The target was Immunity protein 40 domain-containing protein from Clostridium.

Target sequence: MSIHCRINLPDNFPKELIDISKSLKNIGVLELAWNKENSIKVIDFLNENNYLILGGDVYKVIDGELNSTCDSWYFSGDKFKSSQELLYESRNRAIEYINKYHKMNGQDYYYSIVFILSK

Starting minibinder sequence: MKVIARITVKITYKGKVYTFIADISPVGNAPSIKFITADYELEHADNIQNKIAIRVALAYLEGDLYAAEDAVVTALKGMNSKYEVEAEVEFL

Structure prediction before any mutation:
């Protein structure tokens, strides 16, 4: 039972992605985080279900625990873009950030994702 | 572009108060969030702005901008547990 996690996950969110997540409850944040590979699966699932990816935060695993790196990304939409253009761009922004972060810093990082249903 | 709201965030850390203020405007399907004040003396000020902007955008799109107050407090305390954080949304 995930009562310590944010309760606004979509009803159809894959249980296997919850099972492989790390909880941020130990630092007072009611969110989940995933490694690079699984964070991209989460982003793709959300985006395919019409969720806009607003941004996210980066955490480092130290002694089995998540610690804030203070690194993050934020997607700001362009005015007058369609909902579909914003969905596409928000996904790309997130994936580009995570891939770059992983390439620069290695495997010891987890990513939390902030998202909202588009329209 | 009409500013409809403002969020003021104050972080007390090691006896000093750091202030971040952002104006919020409607922009199509996403809000525009523009910082009019940011204390770059505080380490990680750029990332603090990102954390504020994310939570403001979420609260705006969910239709309750006041929810950003608690969300910002939680996010910034998660960044550093020694931060004492106050956040206030004001409609203009």
């Amino acid at each position: 039972m995930s009562i310590h996690c944010r309760i606004n996950l979509p009803d159809n969110f894959p249980k296997e992605l919850i099972d492989i997540s790390k909880s941020l409850k130990n630092i007072g944040v009611l969110e989940l985080a995933w490694n690079k590979e699984n964070s991209i699966k989460v982003i793709d699932f959300l985006n395919e279900n019409n969720y806009l990816i607003l941004g996210g935060d980066v955490y480092k695993v130290i002694d089995g625990e998540l610690n804030s790196t203070c690194d993050s990304w934020y997607f700001s939409g362009d005015k007058f873009k369609s909902s579909q253009e914003l969905l596409y761009e928000s996904r790309n922004r997130a994936i580009e950030y995570i891939n770059k972060y992983h390439k620069m810093n290695g495997q010891d990082y987890y990513y939390s994702i902030v998202f909202i249903l588009s329209k | 572009m009409k500013v409809i709201a403002r969020i003021t965030v104050k972080i007390t850390y090691k006896g000093k108060v750091y202030t971040f203020i952002a104006d919020i405007s409607p922009v199509g399907n996403a809000p525009s969030i523009k910082f009019i004040t940011a204390d770059y003396e505080l380490e990680h000020a750029d990332n603090i702005q990102n954390k504020i902007a994310i939570r403001v955008a979420l609260a705006y799109l969910e239709g309750d901008l006041y929810a950003a107050e608690d969300a910002v407090v939680t996010a910034l305390k998660g960044m550093n547990s020694k931060y004492e954080v106050e956040a206030e949304v004001e409609f203009l």

All structures and binding effects described here were computed, not measured.

The first round tested I54->R in binder helix 1, and predicted affinity fell. The isoleucine had rested against target G55, Y74 and V114, whereas the arginine variant could not be placed reliably on the target. A long, charged side chain probably suited this largely nonpolar patch poorly. The starting design remained the current lead.

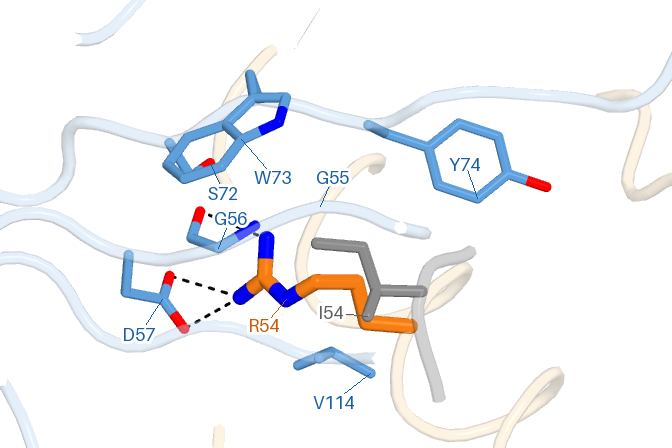
Binder I54->R near target G55, Y74 and V114, with the old side chain in gray, the new one in orange and target residues in blue. These views use one predicted model apiece and draw its polar contacts as dashes; the discussion ignores those that don't recur across predictions.

N47->R, also in helix 1, was predicted to be deleterious and was dropped. The asparagine had lain against target C70 and hydrogen-bonded to its backbone. With arginine, no dependable model of the complex emerged, suggesting that the longer side chain could not reproduce this close polar fit.

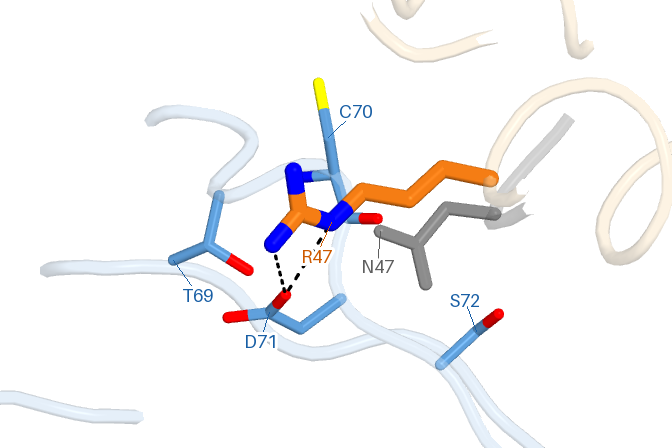
Binder N47->R beside target T69, C70, D71 and S72.

With A53->Q in helix 1, predicted affinity rose sharply, and this variant became the current lead. Both alanine and glutamine contacted target Y74. Elsewhere, binder A30 gained contact with target G77 and binder S32 formed a hydrogen bond to target D78, while binder V27 lost contact with target K79. Glutamine may have covered the tyrosine ring better and helped seat strand 3, which carried A30 and S32.

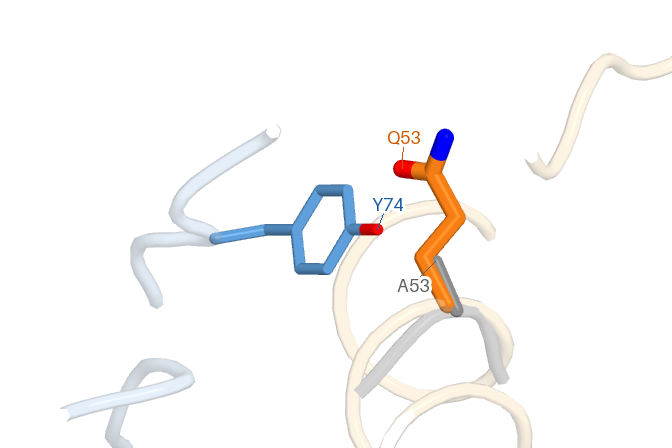
Binder A53->Q next to target Y74.

The next round made A30->G in binder strand 3, a substitution predicted to be neutral. Alanine had contacted target G77, whereas glycine only grazed target K79. Binder V27 and S32 lost their contacts with target D78, but V27 and N29 engaged target K79, and binder K51 reached target C70. These gains and losses apparently balanced, and the current lead kept its alanine.

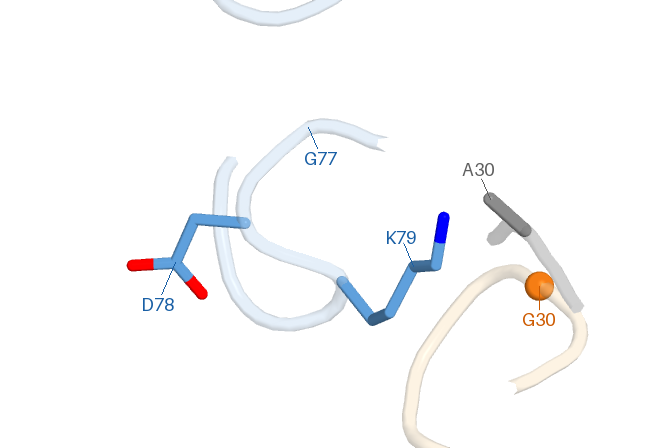
Binder A30->G alongside target G77, D78 and K79.

I54->D in helix 1 was expected to hurt binding severely and was discarded. Where isoleucine had met target G55, Y74 and V114, aspartate left the binding arrangement uncertain. Both charges had now fared poorly here, plausibly because shielding either from water against this patch was costly.

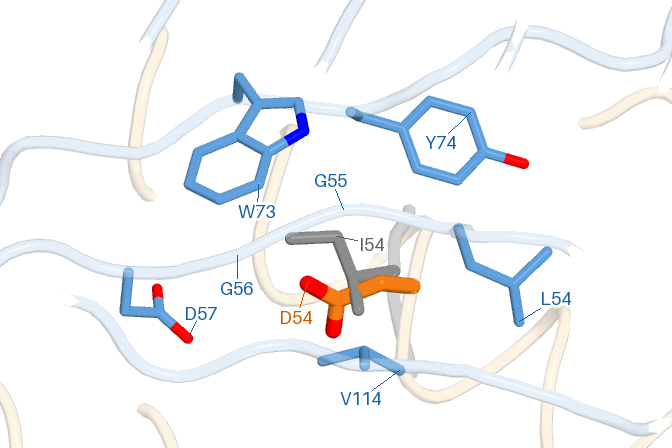
Binder I54->D among target G55, D57, Y74 and V114.

Predicted affinity fell steeply with A57->V, one turn farther along helix 1. The alanine had sat against target L54, and the valine variant yielded no trustworthy complex. There may have been room for a methyl group but not for a branched side chain, and valine is also less favorable in helices. Alanine was retained.

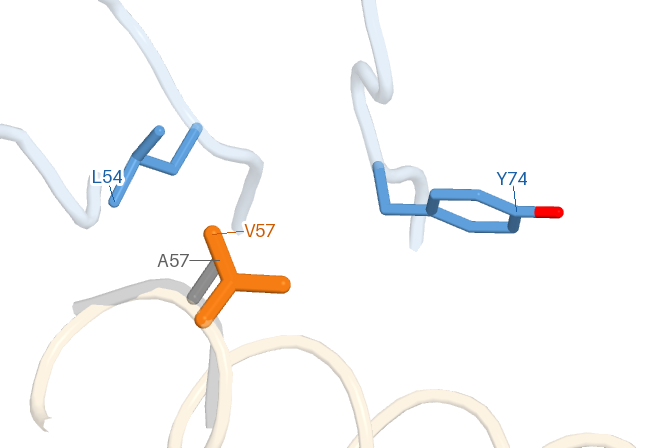
Binder A57->V near target L54 and Y74.

Q53->Y in helix 1 was predicted to be strongly deleterious, so glutamine stayed. Its contact with target Y74 gave way to a complex that could not be modelled with confidence. The advantage of glutamine over alanine therefore seemed to involve more than size, with a flexible polar chain fitting where a rigid ring did not.

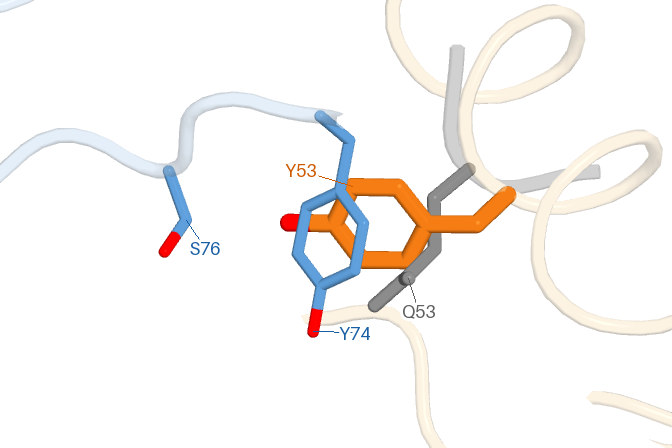
Binder Q53->Y beside target Y74 and S76.

In binder strand 3, I33->W caused a large fall in predicted affinity and was not kept. Isoleucine had made only marginal contact with target Y74, yet the tryptophan variant had no well-defined position on the target. The bulky ring might have crowded the interface or disturbed the binder's own packing.

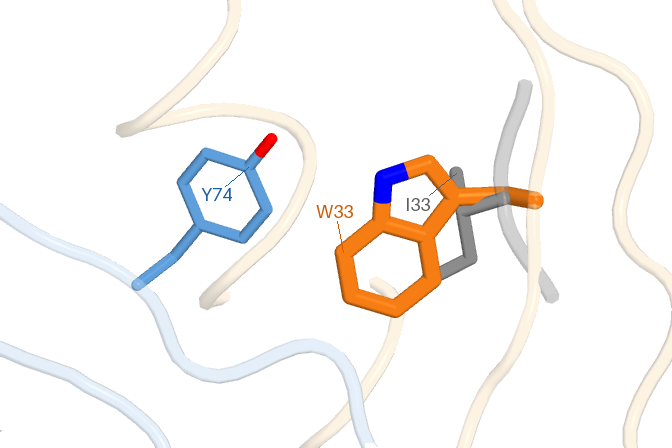
Binder I33->W with target Y74.

At the neighboring strand position, S32->F was expected to hurt binding. Phenylalanine still touched target D78 but could not supply the hydrogen bond that serine had made to it. An acidic loop residue was probably better matched by a hydroxyl than by a nonpolar ring, and the current lead was unchanged.

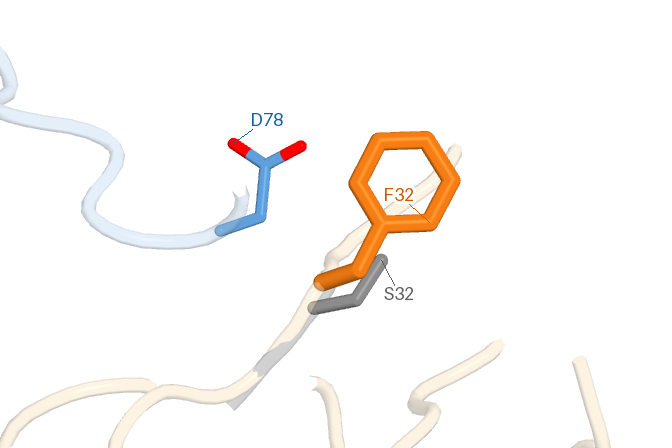
Binder S32->F next to target D78.

The following round introduced T74->E in binder helix 2, and predicted affinity rose. Threonine had only brushed target G28 and V29. Glutamate formed a salt bridge with target R6, lay against V29 and hydrogen-bonded to the backbone of L30, while binder K51 gained contact with target C70. Its reach and charge apparently outweighed any repulsion from nearby target E31. The substitution joined Q53 in the current lead.

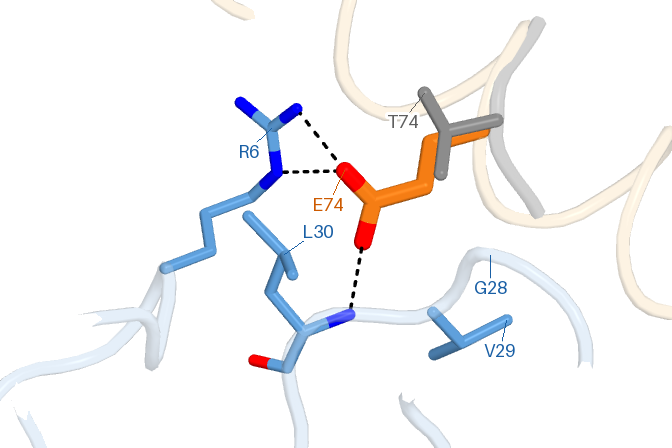
Binder T74->E among target R6, G28, V29 and L30.

E74->W at the same position was predicted to be highly deleterious. Tryptophan contacted target S2 and C5 instead, giving up the salt bridge to R6, the contact with V29 and the backbone hydrogen bond to L30. Binder K51 also lost contact with target C70. The new packing seemed a poor replacement for the polar interactions, and glutamate was retained.

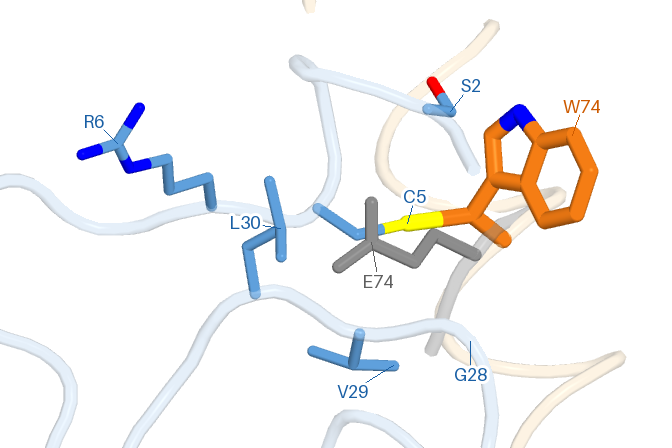
Binder E74->W near target S2, C5, R6, V29 and L30.

One turn along helix 2, G78->N lowered predicted affinity greatly and was set aside. Glycine had lightly touched target I27, V29 and S68, while asparagine pressed against V29. Binder A30 gained contact with target L86, but helix 1 lost the N50 hydrogen bond to target S72, the R55 salt bridge to target E31 and the L58 contact with target I7. Adding a side chain here may have pushed the binder out of alignment.

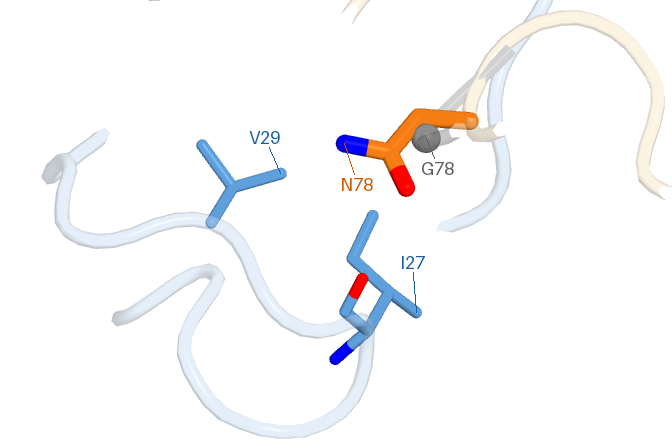
Binder G78->N beside target I27 and V29.

N47->D in helix 1 was expected to hurt binding considerably. In the current lead, asparagine hydrogen-bonded to the backbone of target C70 and to both the backbone and side chain of S72. Aspartate kept only part of this network and placed a negative charge beside target D71, and binder strand 3 lost its contacts with target G77 and D78. Repulsion and the missing amide donor were likely causes. Together with the arginine result, this pointed to a short, neutral amide, and N47 stayed.

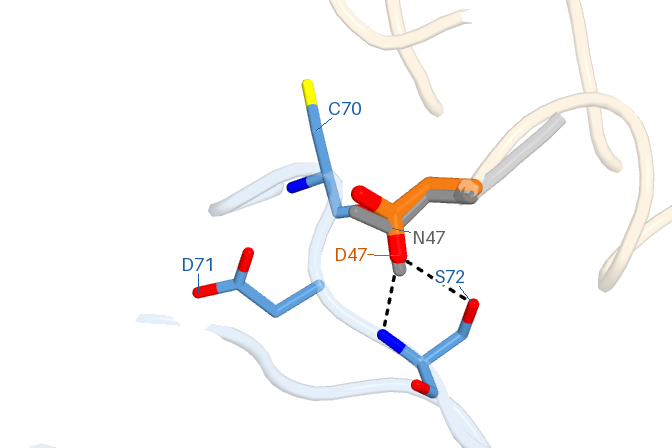
Binder N47->D alongside target C70, D71 and S72.

Predicted affinity fell markedly with I33->V in strand 3. The faint contact with target Y74 disappeared, binder V27 shifted from target D78 to K79, and the binder lost both the A30 contact with target G77 and the S32 hydrogen bond to target D78. Since larger and smaller residues both fared poorly, isoleucine may have been the size needed to position this strand. It remained in the current lead.

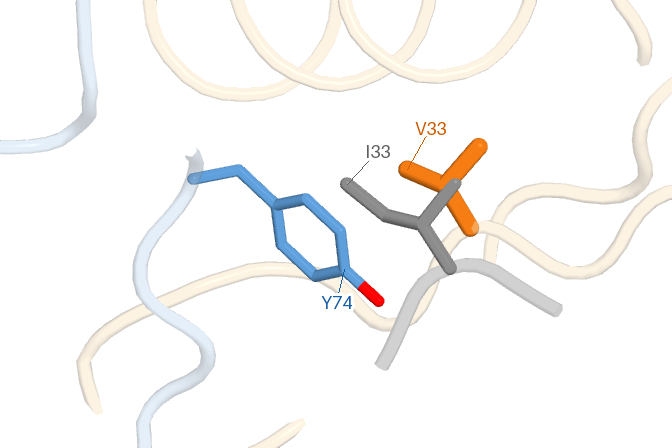
Binder I33->V near target Y74.

A75->I in helix 2 was predicted to be beneficial and was carried forward. Alanine had made no persistent contact with the target, whereas isoleucine reached target V29. This added hydrophobic packing apparently more than offset the loss of contacts between binder S32 and target D78 and between binder N47 and target D71.

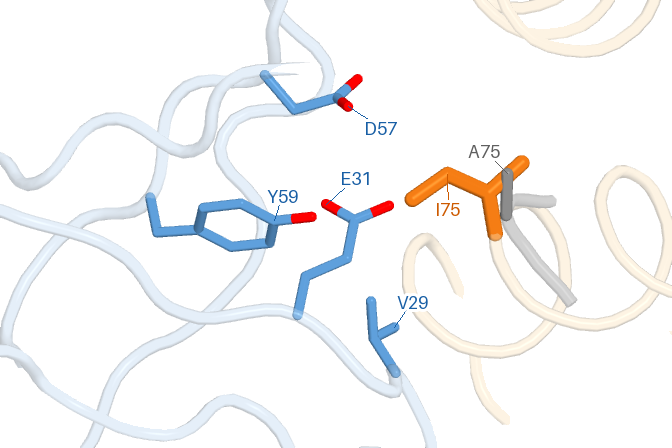
Binder A75->I among target V29, E31, D57 and Y59.

The round testing Q49->M in helix 1 left predicted affinity essentially unchanged. Neither side chain engaged the target consistently, which probably explained why exchanging a polar residue for a nonpolar one mattered little. The current lead kept Q49.

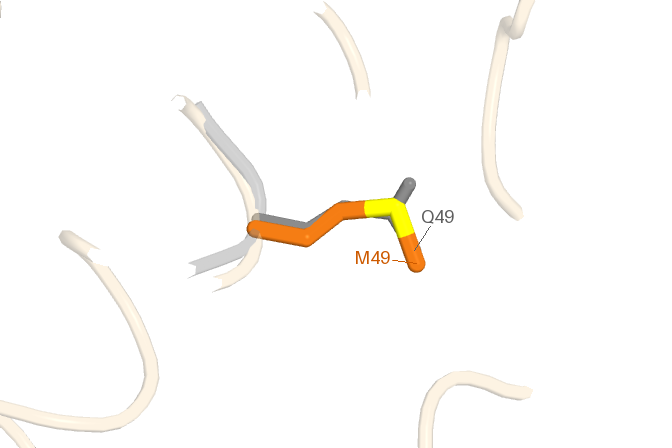
Binder Q49->M, with no target residue close enough to be drawn.

I54->A in helix 1 was expected to help binding, and it entered the current lead. Alanine kept the contact with target V114 but gave up those with G55 and Y74. Binder N47 regained contact with target D71 and added hydrogen bonds with S72, while losing its bond to the C70 backbone. A smaller residue may have let the helix settle more favorably without the charge that arginine or aspartate had brought.

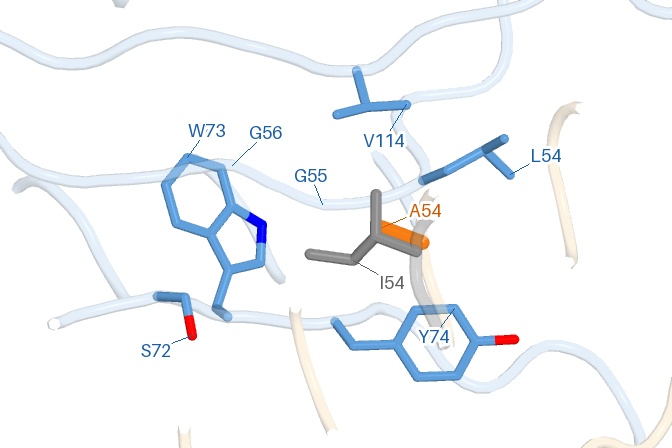
Binder I54->A near target G55, S72, Y74 and V114.

The best design overall combined A53->Q, I54->A, T74->E and A75->I, and its predicted affinity was far above that of the starting design. Its interface was modelled with confidence and again included the hydrogen bond from binder S32 to target D78.

Final sequence: MKVIARITVKITYKGKVYTFIADISPVGNAPSIKFITADYELEHADNIQNKIQARVALAYLEGDLYAAEDAVVEILKGMNSKYEVEAEVEFL

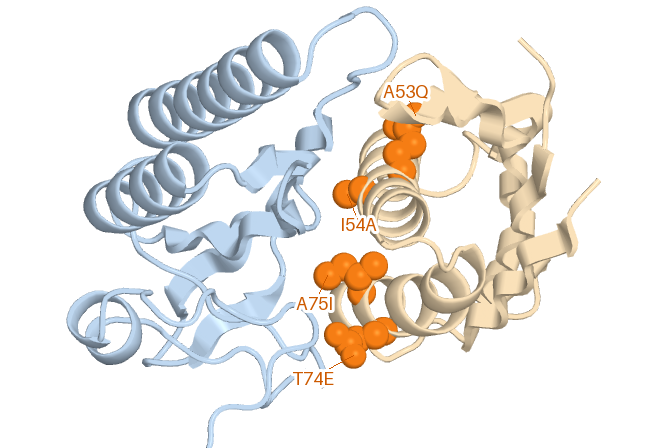
The whole final complex, with the target in pale blue, the binder in pale orange and side chains that differ from the start as orange spheres.

Taken together, the predictions favored a binder whose helix 1 carried most of the interface against the target's strands. At its polar end, they favored a neutral amide at binder position 47, hydrogen-bonding to target S72 alongside binder N50. In the middle, they favored glutamine at 53 against target Y74 and small, nonpolar alanines at 54 and 57. Binder K51 and R55 paired with target D57, R55 also paired with target E31, and binder L58 and L61 covered target L54 and I116, although these binder positions, like N50, were never varied.

On either side of that helix, the predictions favored glutamate at binder position 74 to reach target R6, isoleucine at 75 against target V29, glycine at 78, serine at 32 to bond with target D78, and isoleucine at 33. They disfavored charge at binder positions 47 and 54, the aromatic residues tried at 32, 33, 53 and 74, added bulk at 57 and 78, and a shorter side chain at 33.